Notebook on a helical minibinder against an N-acetyltransferase

The target is an N-acetyltransferase from Acidimicrobiales, possibly a single domain of it. Enzymes of this family move an acetyl group from acetyl-CoA onto an amine.

Target sequence: MDISVHHATEADRFELRVNGELAAYADTRHLSDGVVEMPHTYTLPSFRGQGLAAQVVRAALDNLAADGHQVLPTCWFVAEFIDANPQYGHLLASNR

The binder is a minibinder of 64 residues.

Starting design: GLEIGGKKIKSEQELKNFLLEFFHDNADEIEAEQGISAYEDPEAFRAYHRKVKSEYLDLFRRLN

Computed backbone of the complex, before any changes:
Amino acid sequence: MDISVHHATEADRFELRVNGELAAYADTRHLSDGVVEMPHTYTLPSFRGQGLAAQVVRAALDNLAADGHQVLPTCWFVAEFIDANPQYGHLLASNR
Amino acid sequence: GLEIGGKKIKSEQELKNFLLEFFHDNADEIEAEQGISAYEDPEAFRAYHRKVKSEYLDLFRRLN
């Protein structure tokens, strides 16, 4: 099983693919001042039960951190993911 | 110890991760059963997730 994550910049999302097939994604929306909103996370039904949403979100947060962004997690899943993984807490724009 | 889906849960962090993914993967059913919407009211969905998480953490601690 080949899992890869790609920053689909023109689609404004991070995409996770399993054997080349789209399986999950995390939407991004670039706001002002280097803040990136993450409003929606989705796993396609046939790919559920494999922890893929956490994988695509972790890859997105790692990428956004490396690029110096803060994150506004308006998606409930991303907000809870950050709470459950406090090493990402430094990214939160919502502390404003 | 606590076991879910044939896997032993070995830590509180693993339990939190499992429940988070379960709520994501089963959001439609949870929304229908609880009368909430993760999309329209993410705070309500988070509150329910946290309630269930707290209950499972209490169970995990009693079993370990």

Every structure and every binding outcome below comes from computation; nothing has been measured.

The starting design lays two helices on the target. In the first, the binder's Leu20 rests on target residues Trp76, Phe77, Glu80 and Phe81, and Glu21 hydrogen-bonds to the backbone of Leu52, Ala53 and Ala54. His24 sits among Thr41, Tyr42, Ala53 and Phe77 and hydrogen-bonds to Thr43, while Asp25 lies by Arg48 and bonds to the backbone of Gly49. In the second helix, Phe45 covers Trp76, and Arg46, His49, Arg50 and Lys53 gather around the target's acidic Glu80, two of them also reaching Asp83. Each step below edits the best design so far.

Step 1 makes Asn17Glu + Asp25Asn + Arg46Tyr, all on the binder's helices. Scored against the best design so far, this variant is judged far worse in predicted binding, and the starting design stays. Arg46 had paired with the target's Glu80 and Asp83 while lying on Trp76 and Ala79; Tyr46 keeps only Trp76. Asn25 no longer bonds to the backbone of Gly49, though Glu17 gains a salt bridge with Arg58. Lost charge pairing probably contributes, but the three edits cannot be separated.

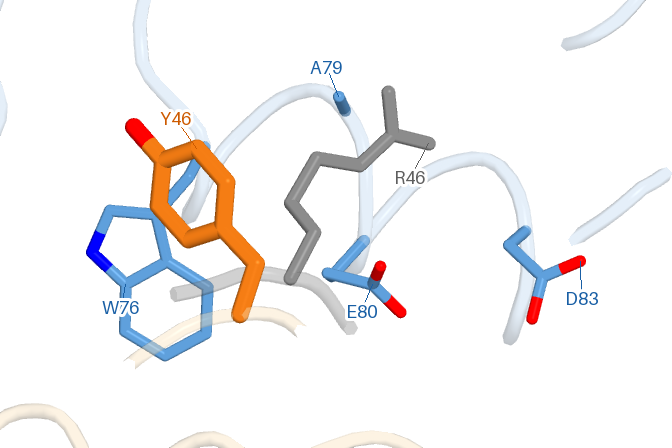
Close-up of Arg46Tyr with target residues Trp76, Ala79, Glu80 and Asp83; the old side chain is gray, the new one orange and the target blue. The close-ups each come from a single predicted structure, whose polar contacts are dashed; the discussion ignores those that don't recur across predictions.

Step 2 makes Asn17Ser + Leu20Gln + Phe45Leu. Once these are in, the binder is predicted to grip the target far more loosely than the best design so far, so they are dropped. Leu20 and Phe45 had both covered Trp76, and Leu20 also met Phe77 and Phe81. The model cannot place the variant reliably, so there are no new contacts to compare. Putting polar Gln20 among greasy target side chains may be part of the trouble.

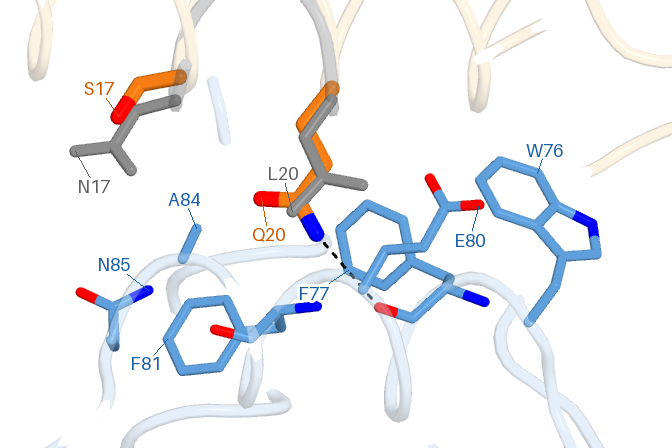
Close-up of Leu20Gln and Asn17Ser, with target residues Trp76, Phe77, Glu80, Phe81, Ala84 and Asn85.

Step 3 makes a single edit, Phe45Gln, in the second helix. Versus the best design so far, the variant is probably the weaker binder, and Phe45 remains. Gln45 still touches the target's Trp76, but Arg46 beside it loses Trp76, Ala79 and its salt bridge with Asp83. A likely reason is that a polar, non-aromatic chain covers Trp76 less well than Phe does.

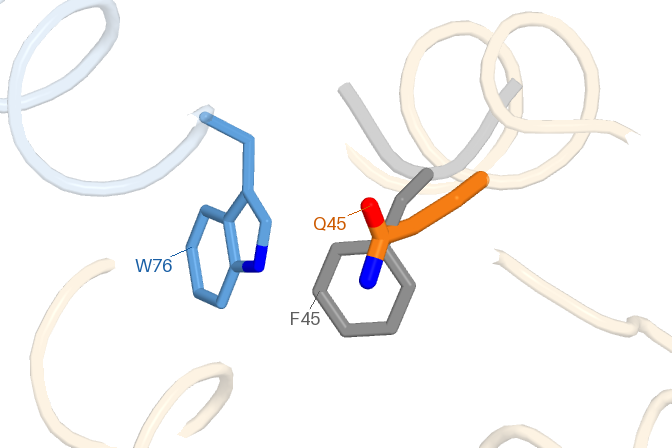
Close-up of Phe45Gln against target residue Trp76.

Step 4 makes Tyr39Asn + Phe45Leu + His49Lys. Predicted affinity stands far below that of the best design so far, which is kept. Leu45 loses Trp76 altogether. His49 had hydrogen-bonded to the target's Glu80; Lys49 lies on Trp76 instead, and Arg46 no longer packs against Ala79 or Glu80. Tyr39 had made only slight contact with His40. Losing the aromatic ring at 45 is a plausible cause, though not an isolated one.

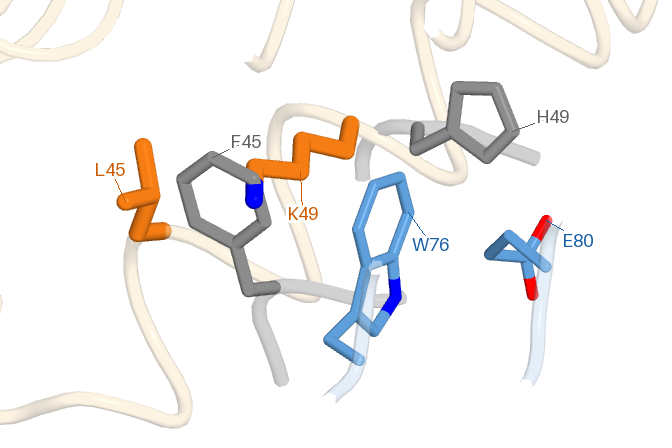
Close-up of His49Lys and Phe45Leu, with target residues Trp76 and Glu80.

Step 5 makes Gln13Asn, near the start of the first helix. Scored against the best design so far, this variant is judged better in predicted binding, and Asn13 is carried forward. The contacts don't explain it: Gln13 had hydrogen-bonded to the backbone of the target's Ala84, whereas the shorter Asn13 shows no lasting contact here.

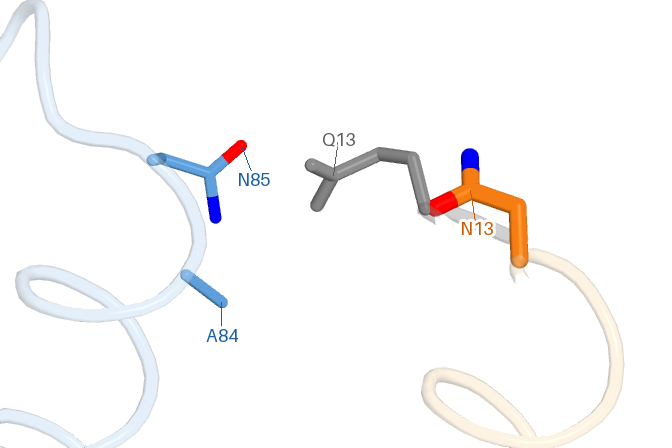
Close-up of Gln13Asn, with target residues Ala84 and Asn85.

Step 6 makes His49Phe. Once it is in, the binder is predicted to grip the target more loosely than the best design so far, and His49 stays for now. Phe49 still rests on Trp76 and Glu80, but it cannot make the hydrogen bond His49 had with Glu80. Arg46 also loses its salt bridge with Asp83. The missing polar partner for Glu80 is the likeliest reason.

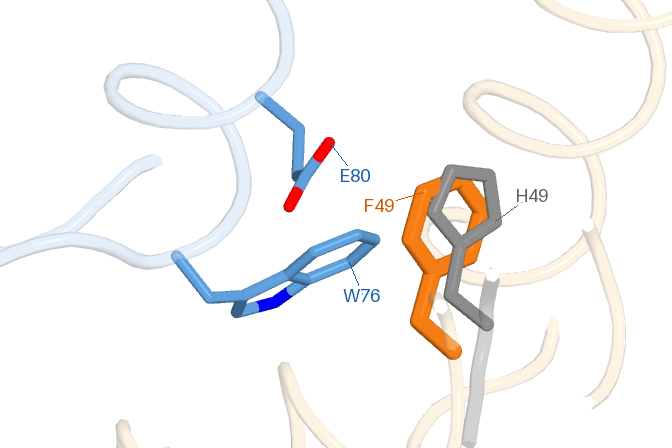
Close-up of His49Phe, with target residues Trp76 and Glu80.

Step 7 makes Leu20Tyr + Glu21Gly + Phe45His. Versus the best design so far, the variant is probably a far weaker binder, and none of the edits is kept. Leu20 had covered Trp76, Phe77 and Glu80, Glu21 had rested on Gly51, and Phe45 had covered Trp76. The variant's position on the target is too uncertain to read contacts from. The larger Tyr20 may not fit Leu20's place, but any of the three could be responsible.

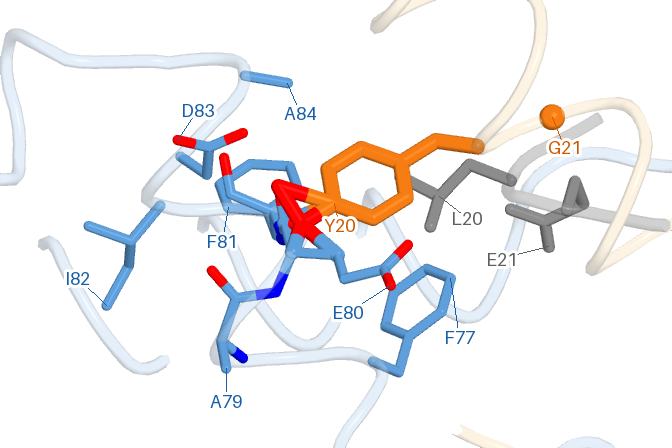
Close-up of Leu20Tyr and Glu21Gly, with target residues Phe77, Ala79, Glu80, Phe81, Ile82, Asp83 and Ala84.

Step 8 makes Glu21Met + Arg46Trp + Arg50Met. Predicted affinity stands above that of the best design so far, and all three edits are carried forward. Met21 touches Gly51, Ala53, Ala54 and Phe77, where Glu21 had met only Gly51. Trp46 keeps Trp76, Ala79 and Glu80 and hydrogen-bonds to Glu80, while Met50 gives up the salt bridges of Arg50 with Glu80 and Asp83. Wider nonpolar contact may outweigh the lost charge pairs; the separate shares are unknown.

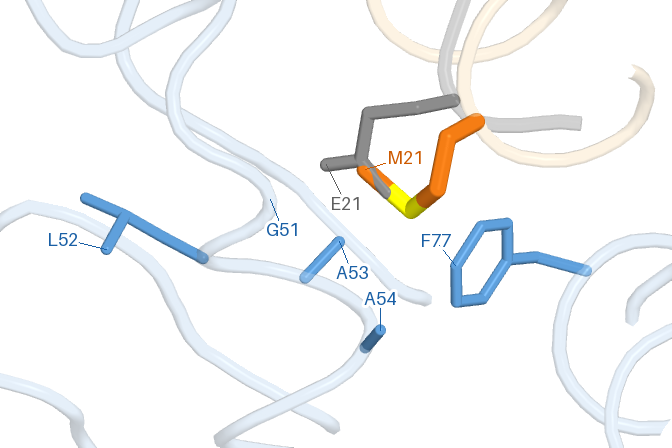
Close-up of Glu21Met, with target residues Gly51, Leu52, Ala53, Ala54 and Phe77.

Step 9 makes Trp46Phe. Scored against the best design so far, this variant is judged far worse in predicted binding, so Trp46 stays. Phe46 still lies on the target's Trp76 and Glu80 but loses Ala79 and the hydrogen bond to Glu80. Phe is smaller than Trp and has no polar NH group, which probably accounts for much of the drop.

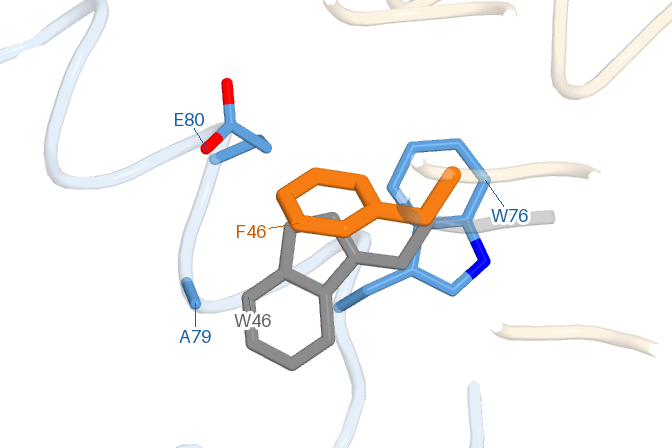
Close-up of Trp46Phe, with target residues Trp76, Ala79 and Glu80.

Step 10 makes Asp28Asn, at the far end of the first helix. Once it is in, the binder is predicted to grip the target far more loosely than the best design so far, and Asp28 is retained. Asp28 forms a salt bridge with the target's Arg48, while Asn28 hardly meets it. Removing the negative charge opposite an arginine is the probable reason.

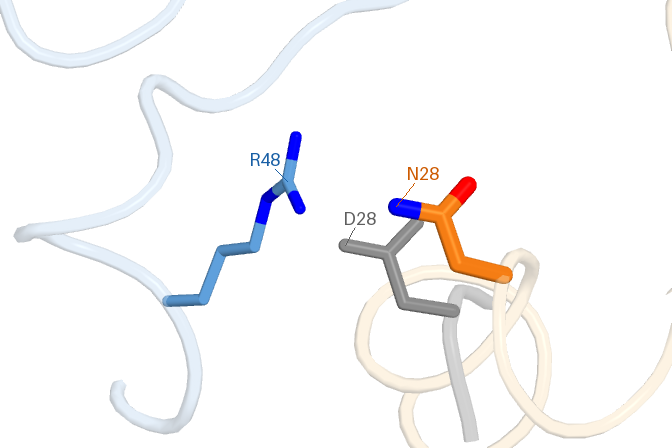
Close-up of Asp28Asn, with target residue Arg48.

Step 11 makes Met21Gln + His49Phe + Met50Gln. Versus the best design so far, the variant is probably the stronger binder, and all three edits are carried forward. Gln21 gives up Ala53 and Phe77 but hydrogen-bonds to the backbone of Ala54. Phe49 keeps Trp76 and Glu80, and Gln50 hydrogen-bonds to Glu80, which Met50 had hardly met. The new polar contacts may explain the gain. His49Phe looked unfavorable alone in step 6, but its neighbors have since changed.

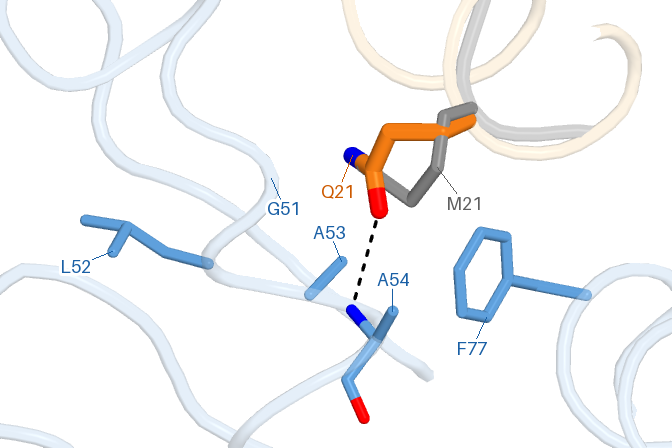
Close-up of Met21Gln, with target residues Gly51, Leu52, Ala53, Ala54 and Phe77.

Step 12 makes Gln21Arg + Phe23Thr + Phe45Leu. Predicted affinity stands far below that of the best design so far, which is unchanged. Arg21 loses the hydrogen bond to the backbone of Ala54, and Thr23 scarcely reaches Trp76, where Phe23 had rested. Leu45 still touches Trp76. Two aromatic rings are gone from around that tryptophan, a likely but unseparated cause.

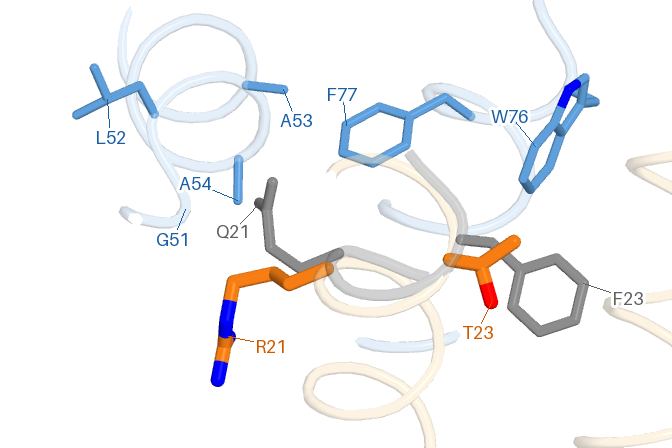
Close-up of Gln21Arg and Phe23Thr, with target residues Gly51, Leu52, Ala53, Ala54, Trp76 and Phe77.

Step 13 makes Gln21Thr + Trp46Phe + Gln50Leu. Scored against the best design so far, this variant is judged far worse in predicted binding and is set aside. Thr21 loses the bond to the backbone of Ala54, while Phe46 and Leu50 both lose hydrogen bonds to Glu80. Fewer polar partners for Glu80 is a reasonable explanation, and Trp46Phe was already predicted to be costly alone in step 9.

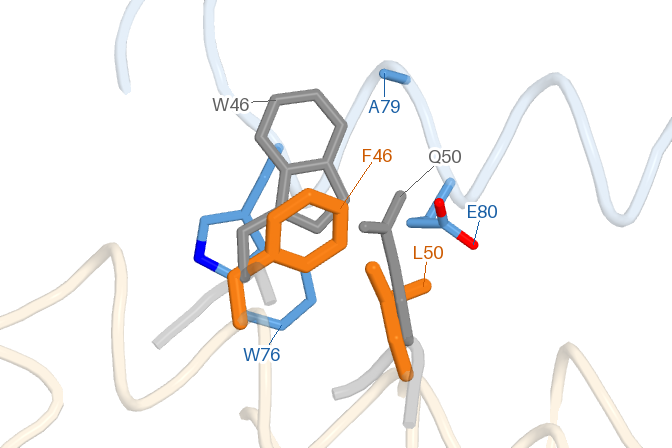
Close-up of Trp46Phe and Gln50Leu, with target residues Trp76, Ala79 and Glu80.

Step 14 makes Asn13Ala + Phe45Met + Lys53Tyr. Once these are in, the binder is predicted to grip the target far more loosely than the best design so far, and they are not kept. Asn13 now touches Ala84, Phe45 covers Trp76, and Lys53 pairs with Glu80 and Asp83. No trustworthy placement emerges for the variant. Tyr53 lacks the positive charge of Lys53, which may matter, but the blame cannot be divided.

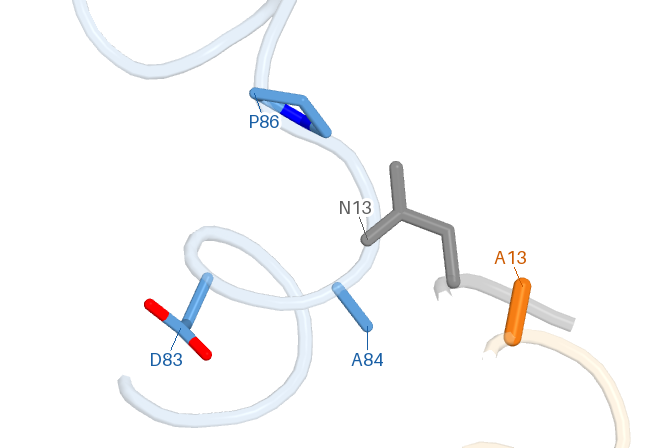
Close-up of Asn13Ala, with target residues Asp83, Ala84 and Pro86.

Step 15 makes Leu20Ile + His24Trp + Asp25Asn. Versus the best design so far, the variant is probably the weaker binder, and the three edits are dropped. Ile20 and Trp24 keep the target contacts of the residues they replace. Asn25, however, loses Arg48 and the hydrogen bond to the backbone of Gly49, and Asp28 loses its salt bridge with Arg48. The lost negative charge at 25 is the likeliest weakness, though not a proven one.

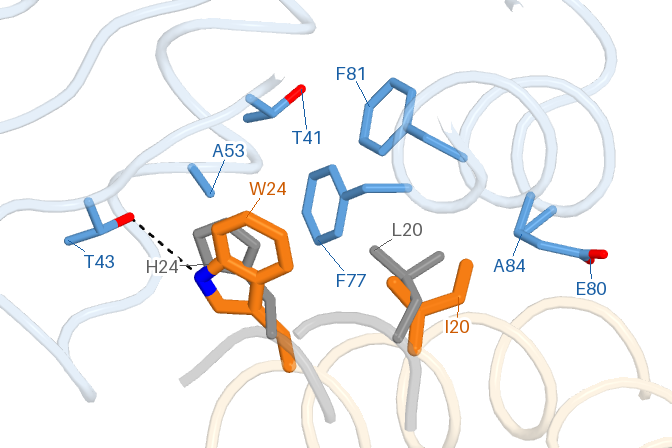
Close-up of His24Trp and Leu20Ile, with target residues Thr41, Thr43, Ala53, Phe77, Glu80, Phe81 and Ala84.

Step 16 makes Lys16Ser. Predicted affinity stands about level with that of the best design so far, and Lys16 is kept. Lys16 had paired with the target's Asp83 and rested on Ala84; the short, neutral Ser16 only grazes Ala84. That salt bridge therefore seems to add little in the prediction.

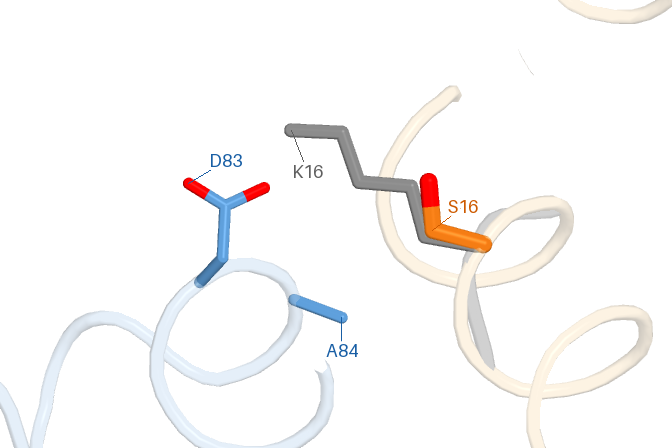
Close-up of Lys16Ser, with target residues Asp83 and Ala84.

Step 17 makes Lys16Leu + Asn17Leu + Phe49Pro. Scored against the best design so far, this variant is judged far worse in predicted binding, and the design from step 11 stands. Asn17 had hydrogen-bonded to Asn85 and to the backbone of Ala84, and Phe49 had covered Trp76 and Glu80. The variant has no dependable modelled position. Proline tends to disrupt a helix, so Pro49 is a natural suspect, but the edits came together.

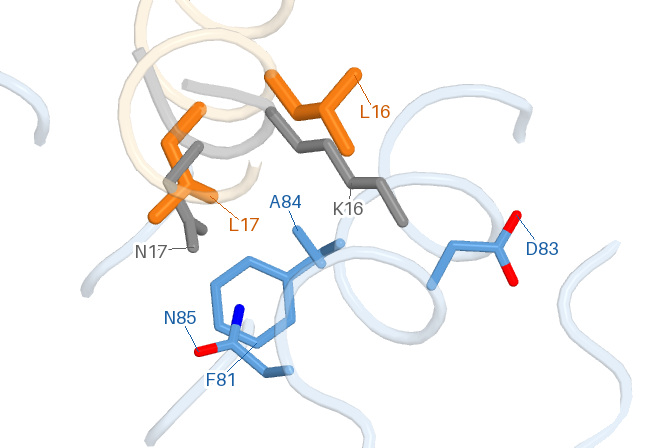
Close-up of Asn17Leu and Lys16Leu, with target residues Phe81, Asp83, Ala84 and Asn85.

The best design overall is the one from step 11. It carries Gln13Asn, Glu21Gln, Arg46Trp, His49Phe and Arg50Gln relative to the start, and its predicted binding is far better than the starting design's.

Final design: GLEIGGKKIKSENELKNFLLQFFHDNADEIEAEQGISAYEDPEAFWAYFQKVKSEYLDLFRRLN

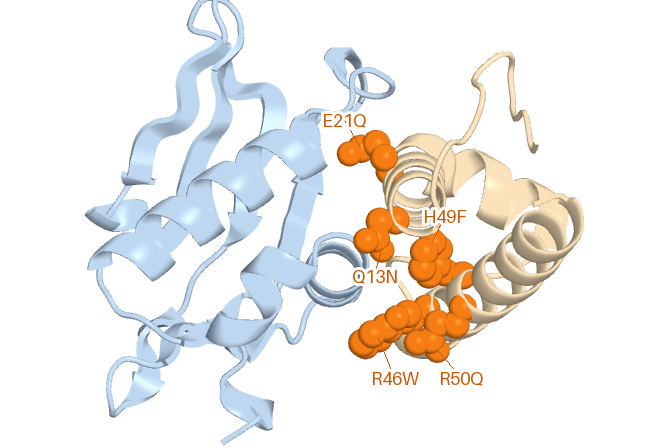
The whole final complex, with the target pale blue, the binder pale orange and the side chains that differ from the start shown as orange spheres.

What this target wants, as far as the predictions go, is an aromatic cover over its Trp76 with polar partners for the acidic residues beside it. Phe45 is favored over Gln, and Leu, His and Met appear there only in losing combinations. At 46, Trp is clearly favored over Phe, plausibly because it reaches Ala79 and bonds to Glu80. Position 49 depends on its surroundings: His does better beside Arg46, while Phe belongs to the final set with Trp46 and Gln50. Gln50 and Lys53 serve Glu80, and nonpolar Leu50 or Tyr53 occurs only in variants that lose.

On the first helix, the predictions favor a negative charge at 28 facing Arg48, and probably at 25 too, though Asp25Asn was never tried alone. Leu20 suits the patch around Phe77, and Gln21 suits the exposed backbone at Ala54; their replacements in losing variants always came with other edits. Asn13 is favored over Gln for reasons the contacts leave open, and position 16 tolerates Ser. The main things to avoid are neutralizing Asp28, shrinking Trp46 and replacing Phe45 with a polar chain. Proline within the second helix also looks risky, though that rests on a combined edit.